Biochemist: How does the starting design, a 65-residue minibinder, sit on its target, an orphan protein from Pseudoalteromonas?

Target: MNKLYYLLVLFLPVVTSAETLTPELFFAKVKLQETTISYTKSMETCFEHTPRVTPSQLEIDKLETELVVDAVYYLHYVALNHCMKDEYIRFLSAVNYYNSLVNRDEWLEVDSFVISALEEEVRGEFEFKQLPEAVQQHFLQLDILKTPFDAATLVMELRGDL

Starting binder: DEKKEELLELLEKLMKRLEKREEELIKALEERGGDNGKETAAILRRIFRYRKSPFAAPAVVLARL

Computed backbone of the complex, before any changes:
Amino acid sequence: MNKLYYLLVLFLPVVTSAETLTPELFFAKVKLQETTISYTKSMETCFEHTPRVTPSQLEIDKLETELVVDAVYYLHYVALNHCMKDEYIRFLSAVNYYNSLVNRDEWLEVDSFVISALEEEVRGEFEFKQLPEAVQQHFLQLDILKTPFDAATLVMELRGDL
Amino acid sequence: DEKKEELLELLEKLMKRLEKREEELIKALEERGGDNGKETAAILRRIFRYRKSPFAAPAVVLARL
């Protein structure tokens, strides 16, 4: 038996034990379902079929590998966030609305995941902003890095591990 | 209910596929030995850690609804 089915069974009784479904709570749950669907599908699109980018496509003549890796790491993050941004914002809004209608002990607790993502974004941006200005501008104009791409394979190629 | 189950299966399938590829890459880099492979593995762990956060949040919602 897998863990997800066990969790689903447990949540069915919780739904039926919610004493009253107001129109607002009903719509909040519908909106939660709709935004969770769209966000989950955007993850499939944004994470699964990422094109390969090769070092030659970066036009990085004579740049130190560490600088390129820092830029690639940050811009991979930026591209993923941009790809999912609308769906993610709608999802978080739906969570916040639902939480506003229920007691605190019934809140959907997603803040830890948001905080973890923010910490990585801040660290990546800090590292990118330490790069020489010309290097920053070079990478920011590369269209191939503005949509999700296979950053792991690129980093391995840059470091000579392929 | 049927859509919910399909979404949980999609999310689980995506997470498993990505985690399997990530684990295979990390193991290969660390098992090659040498400082270079381990340094690359550390960089990849940062890349992969960021990606896990988006999957965890919708799983919480689906489990509670």

Structural biologist: Every structure and binding outcome here comes from computation, not experiment. The binder lays two helices across a mostly helical surface. Its first helix runs from target I37 past F47 to M156. The second travels back from target R159, past Y73 and Y77, toward F113 and L108. This design is our initial baseline.

Biochemist: What does the mutation R17→I do in the binder's first helix?

Structural biologist: The variant is predicted to bind more weakly. Binder R17 forms a salt bridge with target E48, whereas isoleucine finds no lasting partner. This acidic patch probably suits a long, positive side chain, and arginine stays.

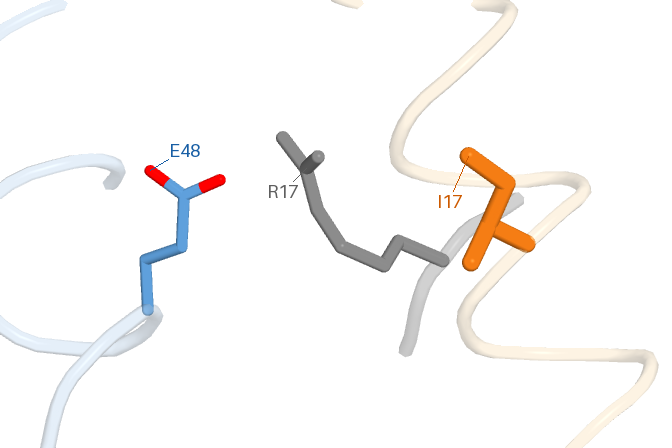
R17→I beside target E48, with the old side chain gray, the new one orange and target residues blue. Throughout, dashed lines are the polar contacts of just the one model drawn; the text counts only contacts that most of the models share.

Biochemist: And R32→K, toward the end of that helix?

Structural biologist: It is predicted to boost binding and becomes the baseline. The arginine has no stable contact here, while lysine hydrogen-bonds to the backbone of target D161. Binder R46 also gains a salt bridge with target E120, so the benefit may not be entirely local.

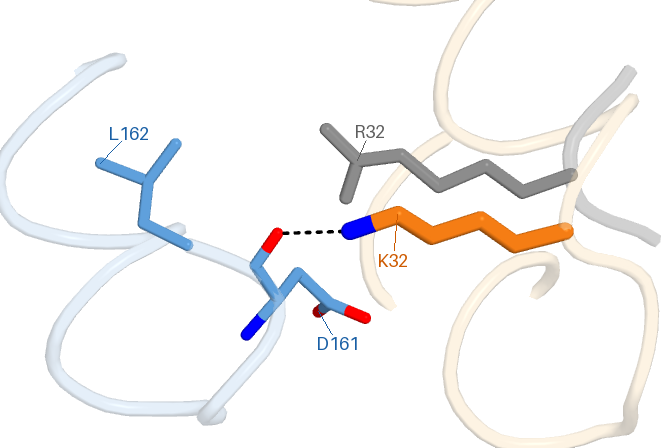
R32→K with target D161 and L162.

Biochemist: What about D1→E at the N-terminus, together with L29→I and K32→T?

Structural biologist: That variant underperforms badly in silico and is dropped. In the baseline, binder L29 rests against target M156 and D161, binder K32 bonds to the latter's backbone, and binder D1 has no regular partner. The variant cannot be placed reliably, so its contacts are unknown and no single mutation can be blamed.

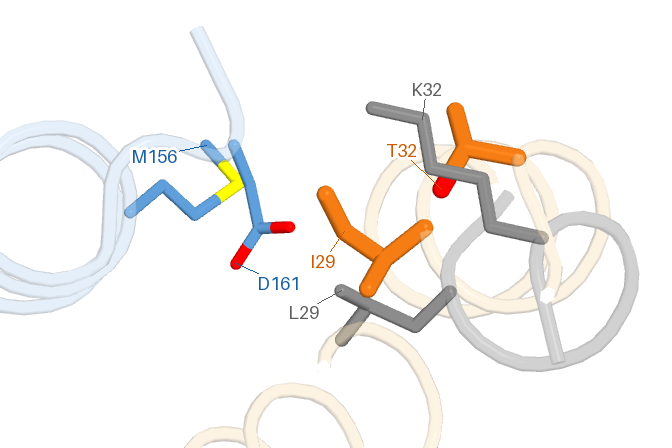
L29→I and K32→T with target M156 and D161.

Biochemist: In the second helix, how do Y50→R, V60→A and R64→V fare?

Structural biologist: The modelled interaction gets much weaker, so none is kept. Binder Y50 lies against target Y77 and L80 and hydrogen-bonds to N81, while its replacement meets target F113 instead. Alanine at 60 gives up target F113, and valine at 64 loses the bonds to the target backbone at E106 and W107. Any of these losses could contribute.

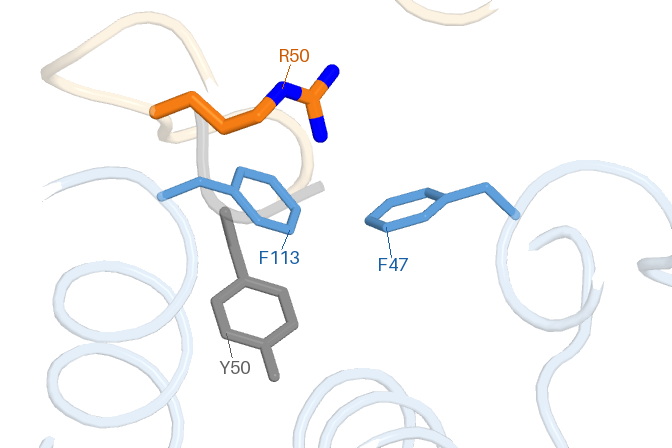
Y50→R with target F47 and F113, the old binder overlaid on the new pose.

Biochemist: What happens with L14→I in the first helix?

Structural biologist: The predicted effect is negative, and leucine remains. Binder L14 touches target M43, E44 and E48, but isoleucine misses M43. Branching closer to the backbone may keep it from reaching that methionine.

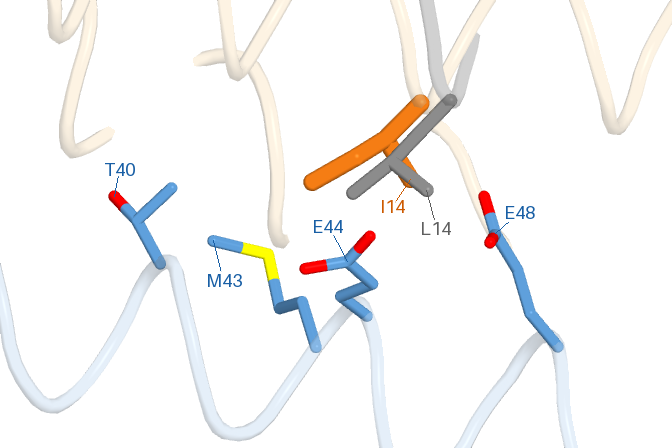
L14→I among target T40, M43, E44 and E48.

Biochemist: Suppose L10→I, F48→E and R51→K come together?

Structural biologist: They are predicted to diminish binding sharply, leaving the baseline in place. Position 10 loses target T40, and position 48 loses target A152. Binder R51 bonds to the backbone of target F47 and leans on H76, which lysine only grazes. Glutamate seems a poor partner for a nonpolar alanine, though its share of the loss isn't isolated.

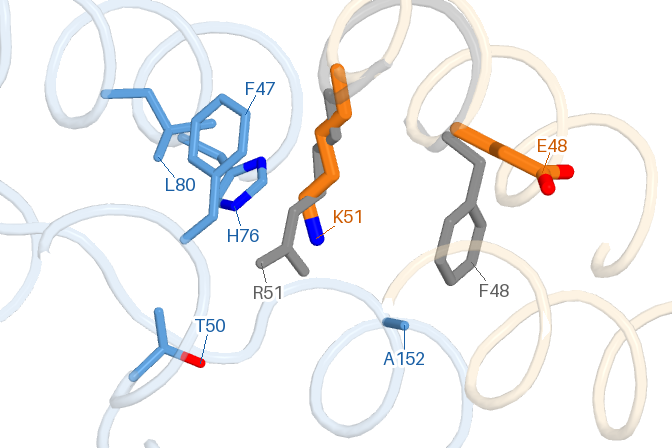
R51→K and F48→E with target F47, T50, H76, L80 and A152.

Biochemist: And L10→N alone?

Structural biologist: It underperforms in silico and is set aside. Binder L10 covers target T40 and E44, while asparagine merely brushes E44. I infer that this spot prefers a larger nonpolar surface.

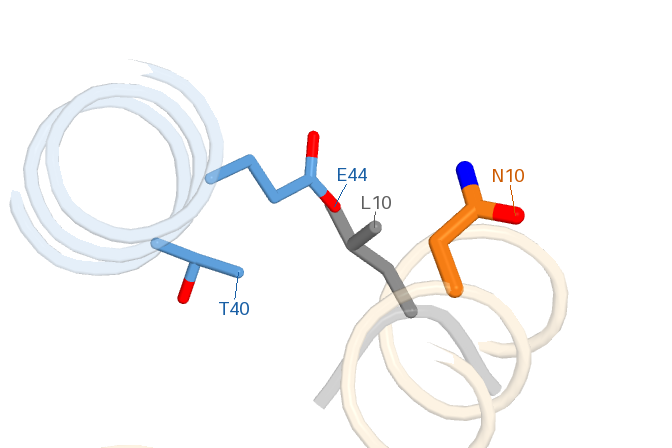
L10→N beside target T40 and E44.

Biochemist: How does I47→V do in the second helix?

Structural biologist: The modelled interaction gets weaker, so isoleucine stays. Binder I47 sits between target Y73 and A151, whereas the valine residue engages target H76 and Y77, partly through backbone hydrogen bonds. Binder Y50 also loses its bond to target N81, suggesting that the shorter side chain changes how the helix settles.

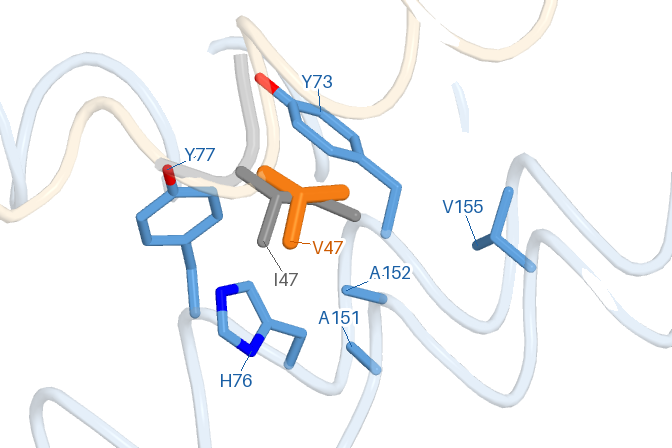
I47→V among target Y73, H76, Y77, A151, A152 and V155.

Biochemist: What comes of L10→F in the first helix with G37→N and P58→I in the second?

Structural biologist: This variant is predicted to bind more tightly, and all three enter the baseline. Binder F10 keeps target T40 and E44, and position 37 still only skims target D161. Binder I58 retains target Y39 and F91 while exchanging M43 for T40. Binder R17 adds a salt bridge to target E44. Replacing proline may steady the helix, but the credit cannot be divided.

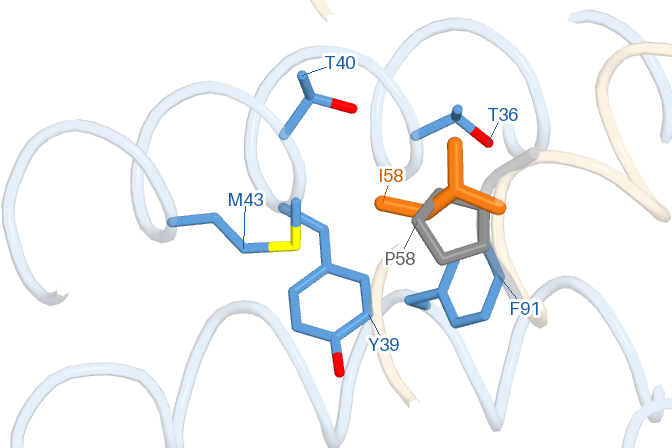
P58→I with target T36, Y39, T40, M43 and F91.

Biochemist: What does Y50→D do?

Structural biologist: It is predicted to diminish binding, and tyrosine is retained. The local contacts don't explain this: aspartate still meets target F47, Y77 and L80, and the residue adds hydrogen bonds to target H76 and Y77. Partly burying a charge among these bulky side chains may cost more than the bonds return.

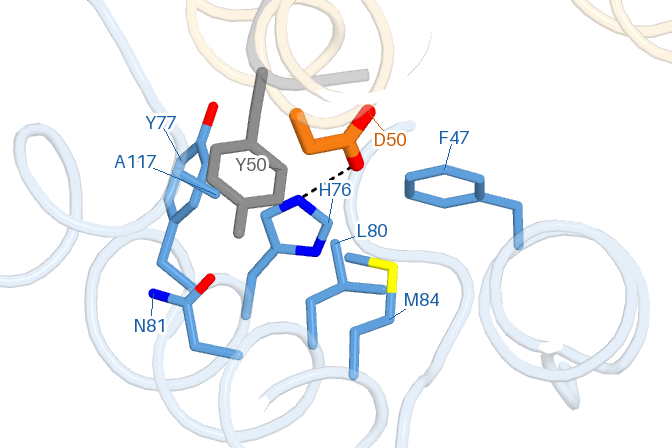
Y50→D among target F47, H76, Y77, L80, N81, M84 and A117.

Biochemist: How about R17→F, L25→F and I58→R?

Structural biologist: The predicted effect is strongly negative, and the baseline holds. No dependable binding arrangement emerges. The mutations remove the charge that pairs with target E44 and E48, add bulk beside target M156, and put a charge where isoleucine meets target Y39, T40 and F91. Each is a plausible cause.

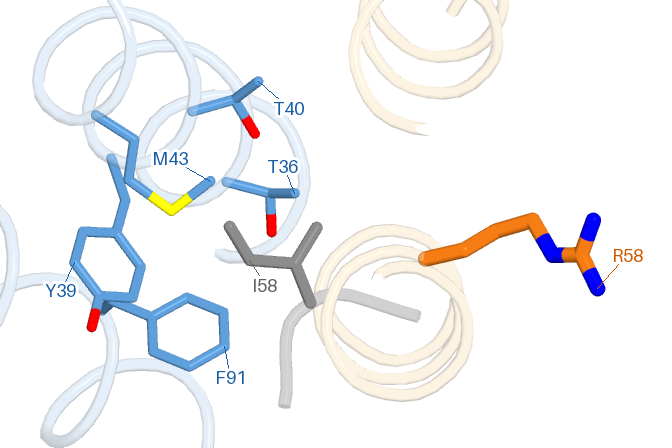
I58→R with target T36, Y39, T40, M43 and F91, the variant overlaid on the baseline pose.

Biochemist: And R21→M, R51→N and the C-terminal L65→A?

Structural biologist: That variant is predicted to bind far more weakly and is discarded. Its placement is too uncertain to interpret. Methionine cannot reproduce binder R21's salt bridge with target D150, and is ill suited to its hydrogen bond with target T153. That may matter, but binder R51, against target F47, and the loosely engaged binder L65 change too.

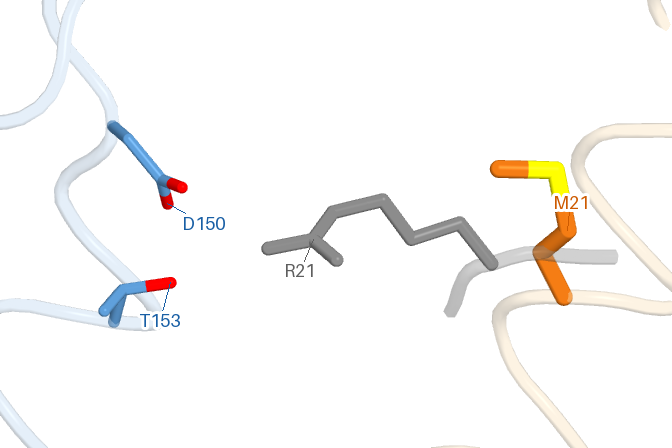
R21→M with target D150 and T153, the variant overlaid on the baseline pose.

Biochemist: What follows from N37→G, I58→M and R64→D, all in the second helix?

Structural biologist: The modelled interaction gets weaker, so none carries forward. Position 37 stays marginal, and methionine keeps isoleucine's partners while adding target T36. Aspartate at 64 loses the bonds to the target backbone at E106 and W107 and brings negative charge near a glutamate. It is my main suspect, though only by inference.

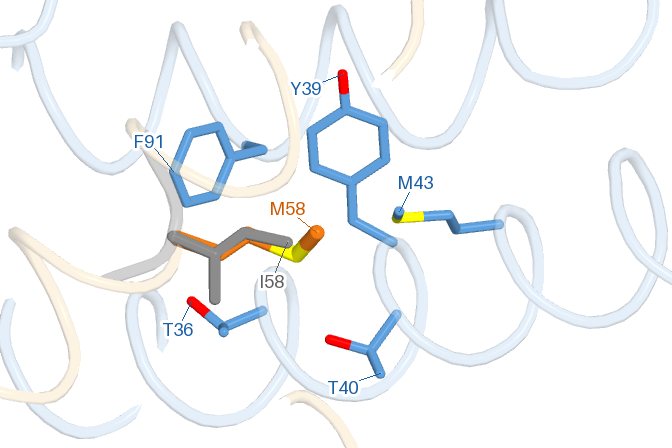
I58→M with target T36, Y39, T40, M43 and F91.

Biochemist: What about F48→N by itself?

Structural biologist: It underperforms in silico, and phenylalanine stays. The ring rests on target A152, while asparagine, like glutamate earlier, makes no persistent contact. Binder N36 also loses its hydrogen bonding to target R159. Position 48 appears to need a hydrophobic side chain.

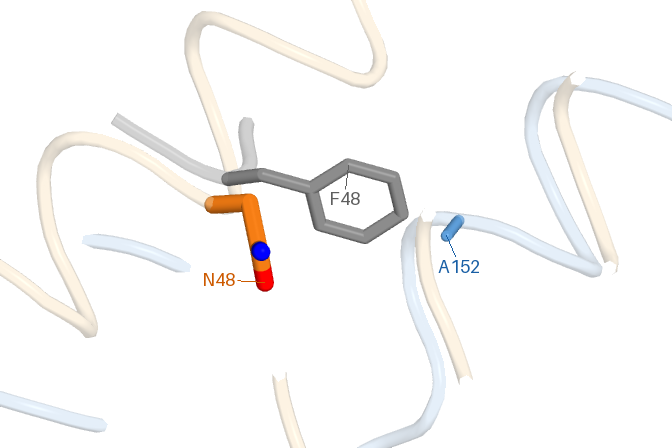
F48→N beside target A152.

Biochemist: How do K32→R, L44→I and R51→M fare together?

Structural biologist: They outperform in silico and form the new baseline. The restored binder R32 now bonds to the backbone of target M156, where lysine used D161. Binder I44 only grazes target A152 and M156, which leucine contacts fully along with V155. Binder M51 keeps target F47 and adds H76, and binder Y50 gains a hydrogen bond to target E121. Repacking may outweigh the loss at 44, but no mutation is isolated.

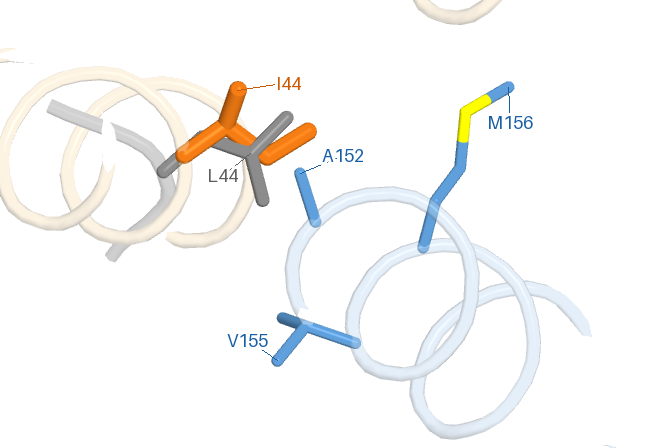
L44→I with target A152, V155 and M156.

Biochemist: What happens with R46→Q in the second helix?

Structural biologist: Predicted binding is about the same, so the baseline keeps arginine. Glutamine preserves the packing and hydrogen bond with target Y73 but gives up salt bridges to target E120 and E127. It also removes a positive charge near target R123, which may compensate.

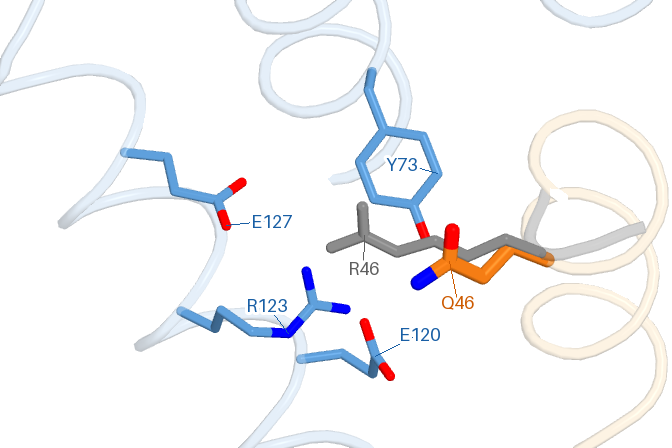
R46→Q with target Y73, E120, R123 and E127.

Biochemist: And F10→R, M51→F and F55→L?

Structural biologist: The predicted effect is negative, and none is adopted. Arginine at 10 forms a salt bridge with target E44 but loses T40, as isoleucine and asparagine do there. Binder F51 adds target L80, and binder L55 keeps target M43. Binder R17 loses its bridge to target E44, so the new arginine may simply displace it, though the three effects are entangled.

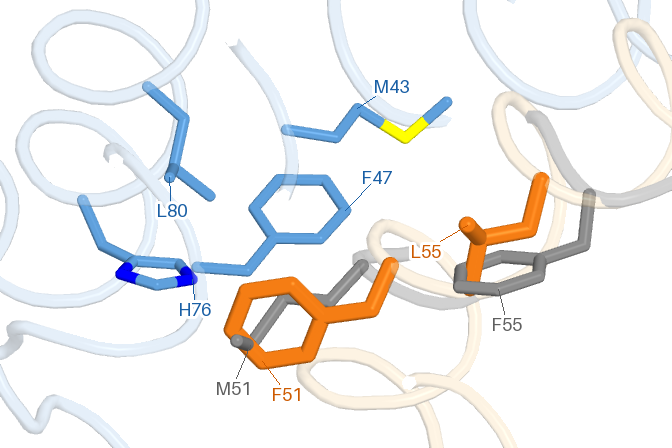
M51→F and F55→L with target M43, F47, H76 and L80.

Biochemist: What does F55→W do?

Structural biologist: The modelled interaction is essentially unchanged, and phenylalanine remains. Tryptophan loses target M43 without finding another regular partner. New contacts, from binder L11 to target T40 and binder M51 to target L80, may offset that.

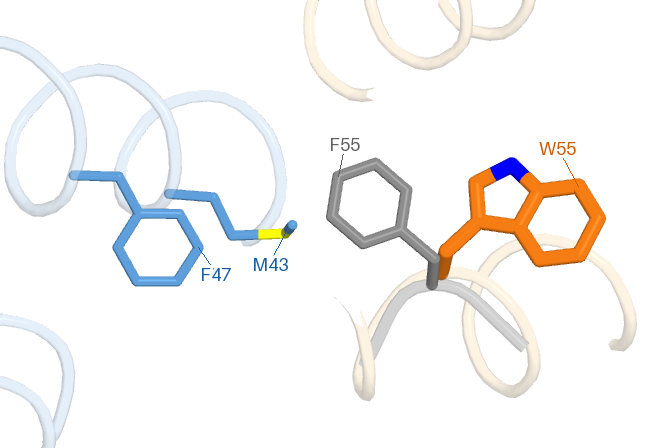
F55→W beside target M43 and F47.

Biochemist: How about L29→E, A57→I and I58→V?

Structural biologist: The predicted effect is roughly neutral, so the baseline stands. Glutamate at 29 largely lets go of target M156, and valine at 58 keeps target Y39 but loses M43. Isoleucine at 57 adds target F91 and V114 to alanine's partners, V110 and F113. The gains and losses may cancel.

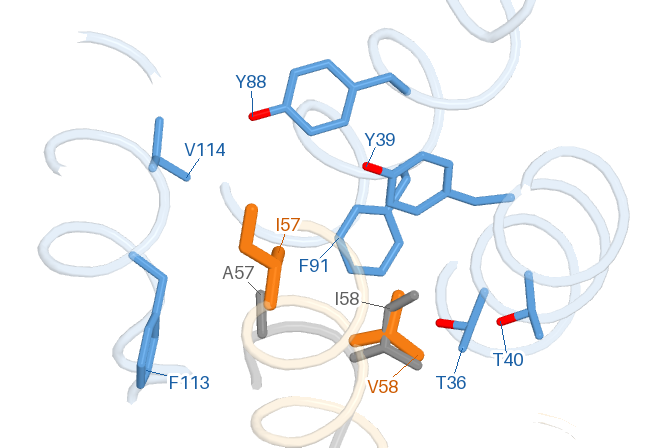
A57→I and I58→V with target T36, Y39, T40, Y88, F91, F113 and V114.

Biochemist: Which design comes out best overall?

Structural biologist: The one carrying L10→F, G37→N, L44→I, R51→M and P58→I, with position 32 back to arginine. It is predicted to bind far more tightly than the start, and its interface is modelled with confidence.

Final binder: DEKKEELLEFLEKLMKRLEKREEELIKALEERGGDNNKETAAIIRRIFRYMKSPFAAIAVVLARL

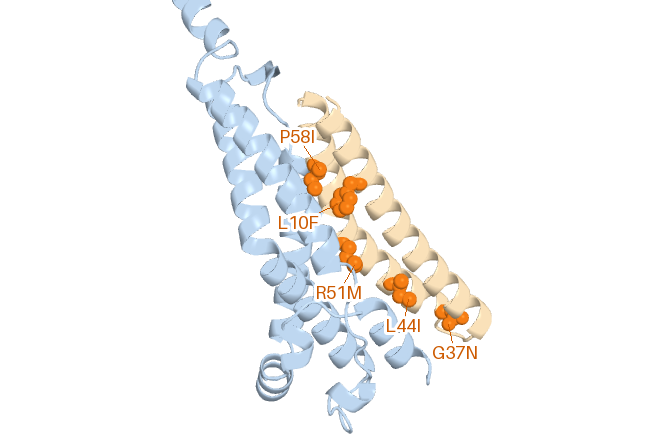
The final complex, with the target pale blue, the binder pale orange and side chains that differ from the start as orange spheres.

Biochemist: So what does this target want from a binder?

Structural biologist: The predictions favor a long hydrophobic face supported by arginines. On the first helix, they favor phenylalanine or leucine at 10 against target T40, and leucine at 14 reaching target M43. On the second, they favor binder I47 against target Y73 and A151, binder F48 over target A152, and binder Y50 against target Y77 and L80. Nonpolar residues at 51 and 58 also fit, although that evidence comes from combined mutations.

Binder R17 suits target E44 and E48. Less directly, the predictions support binder R21 beside target D150 and binder R64 at the backbone of target E106. Binder position 46 tolerates glutamine, and 55 tolerates tryptophan. The predictions disfavor removing the charge at 17, putting polar or charged replacements at 10, 48 or 50, and even conservative swaps that shorten the reach at 14 or 47.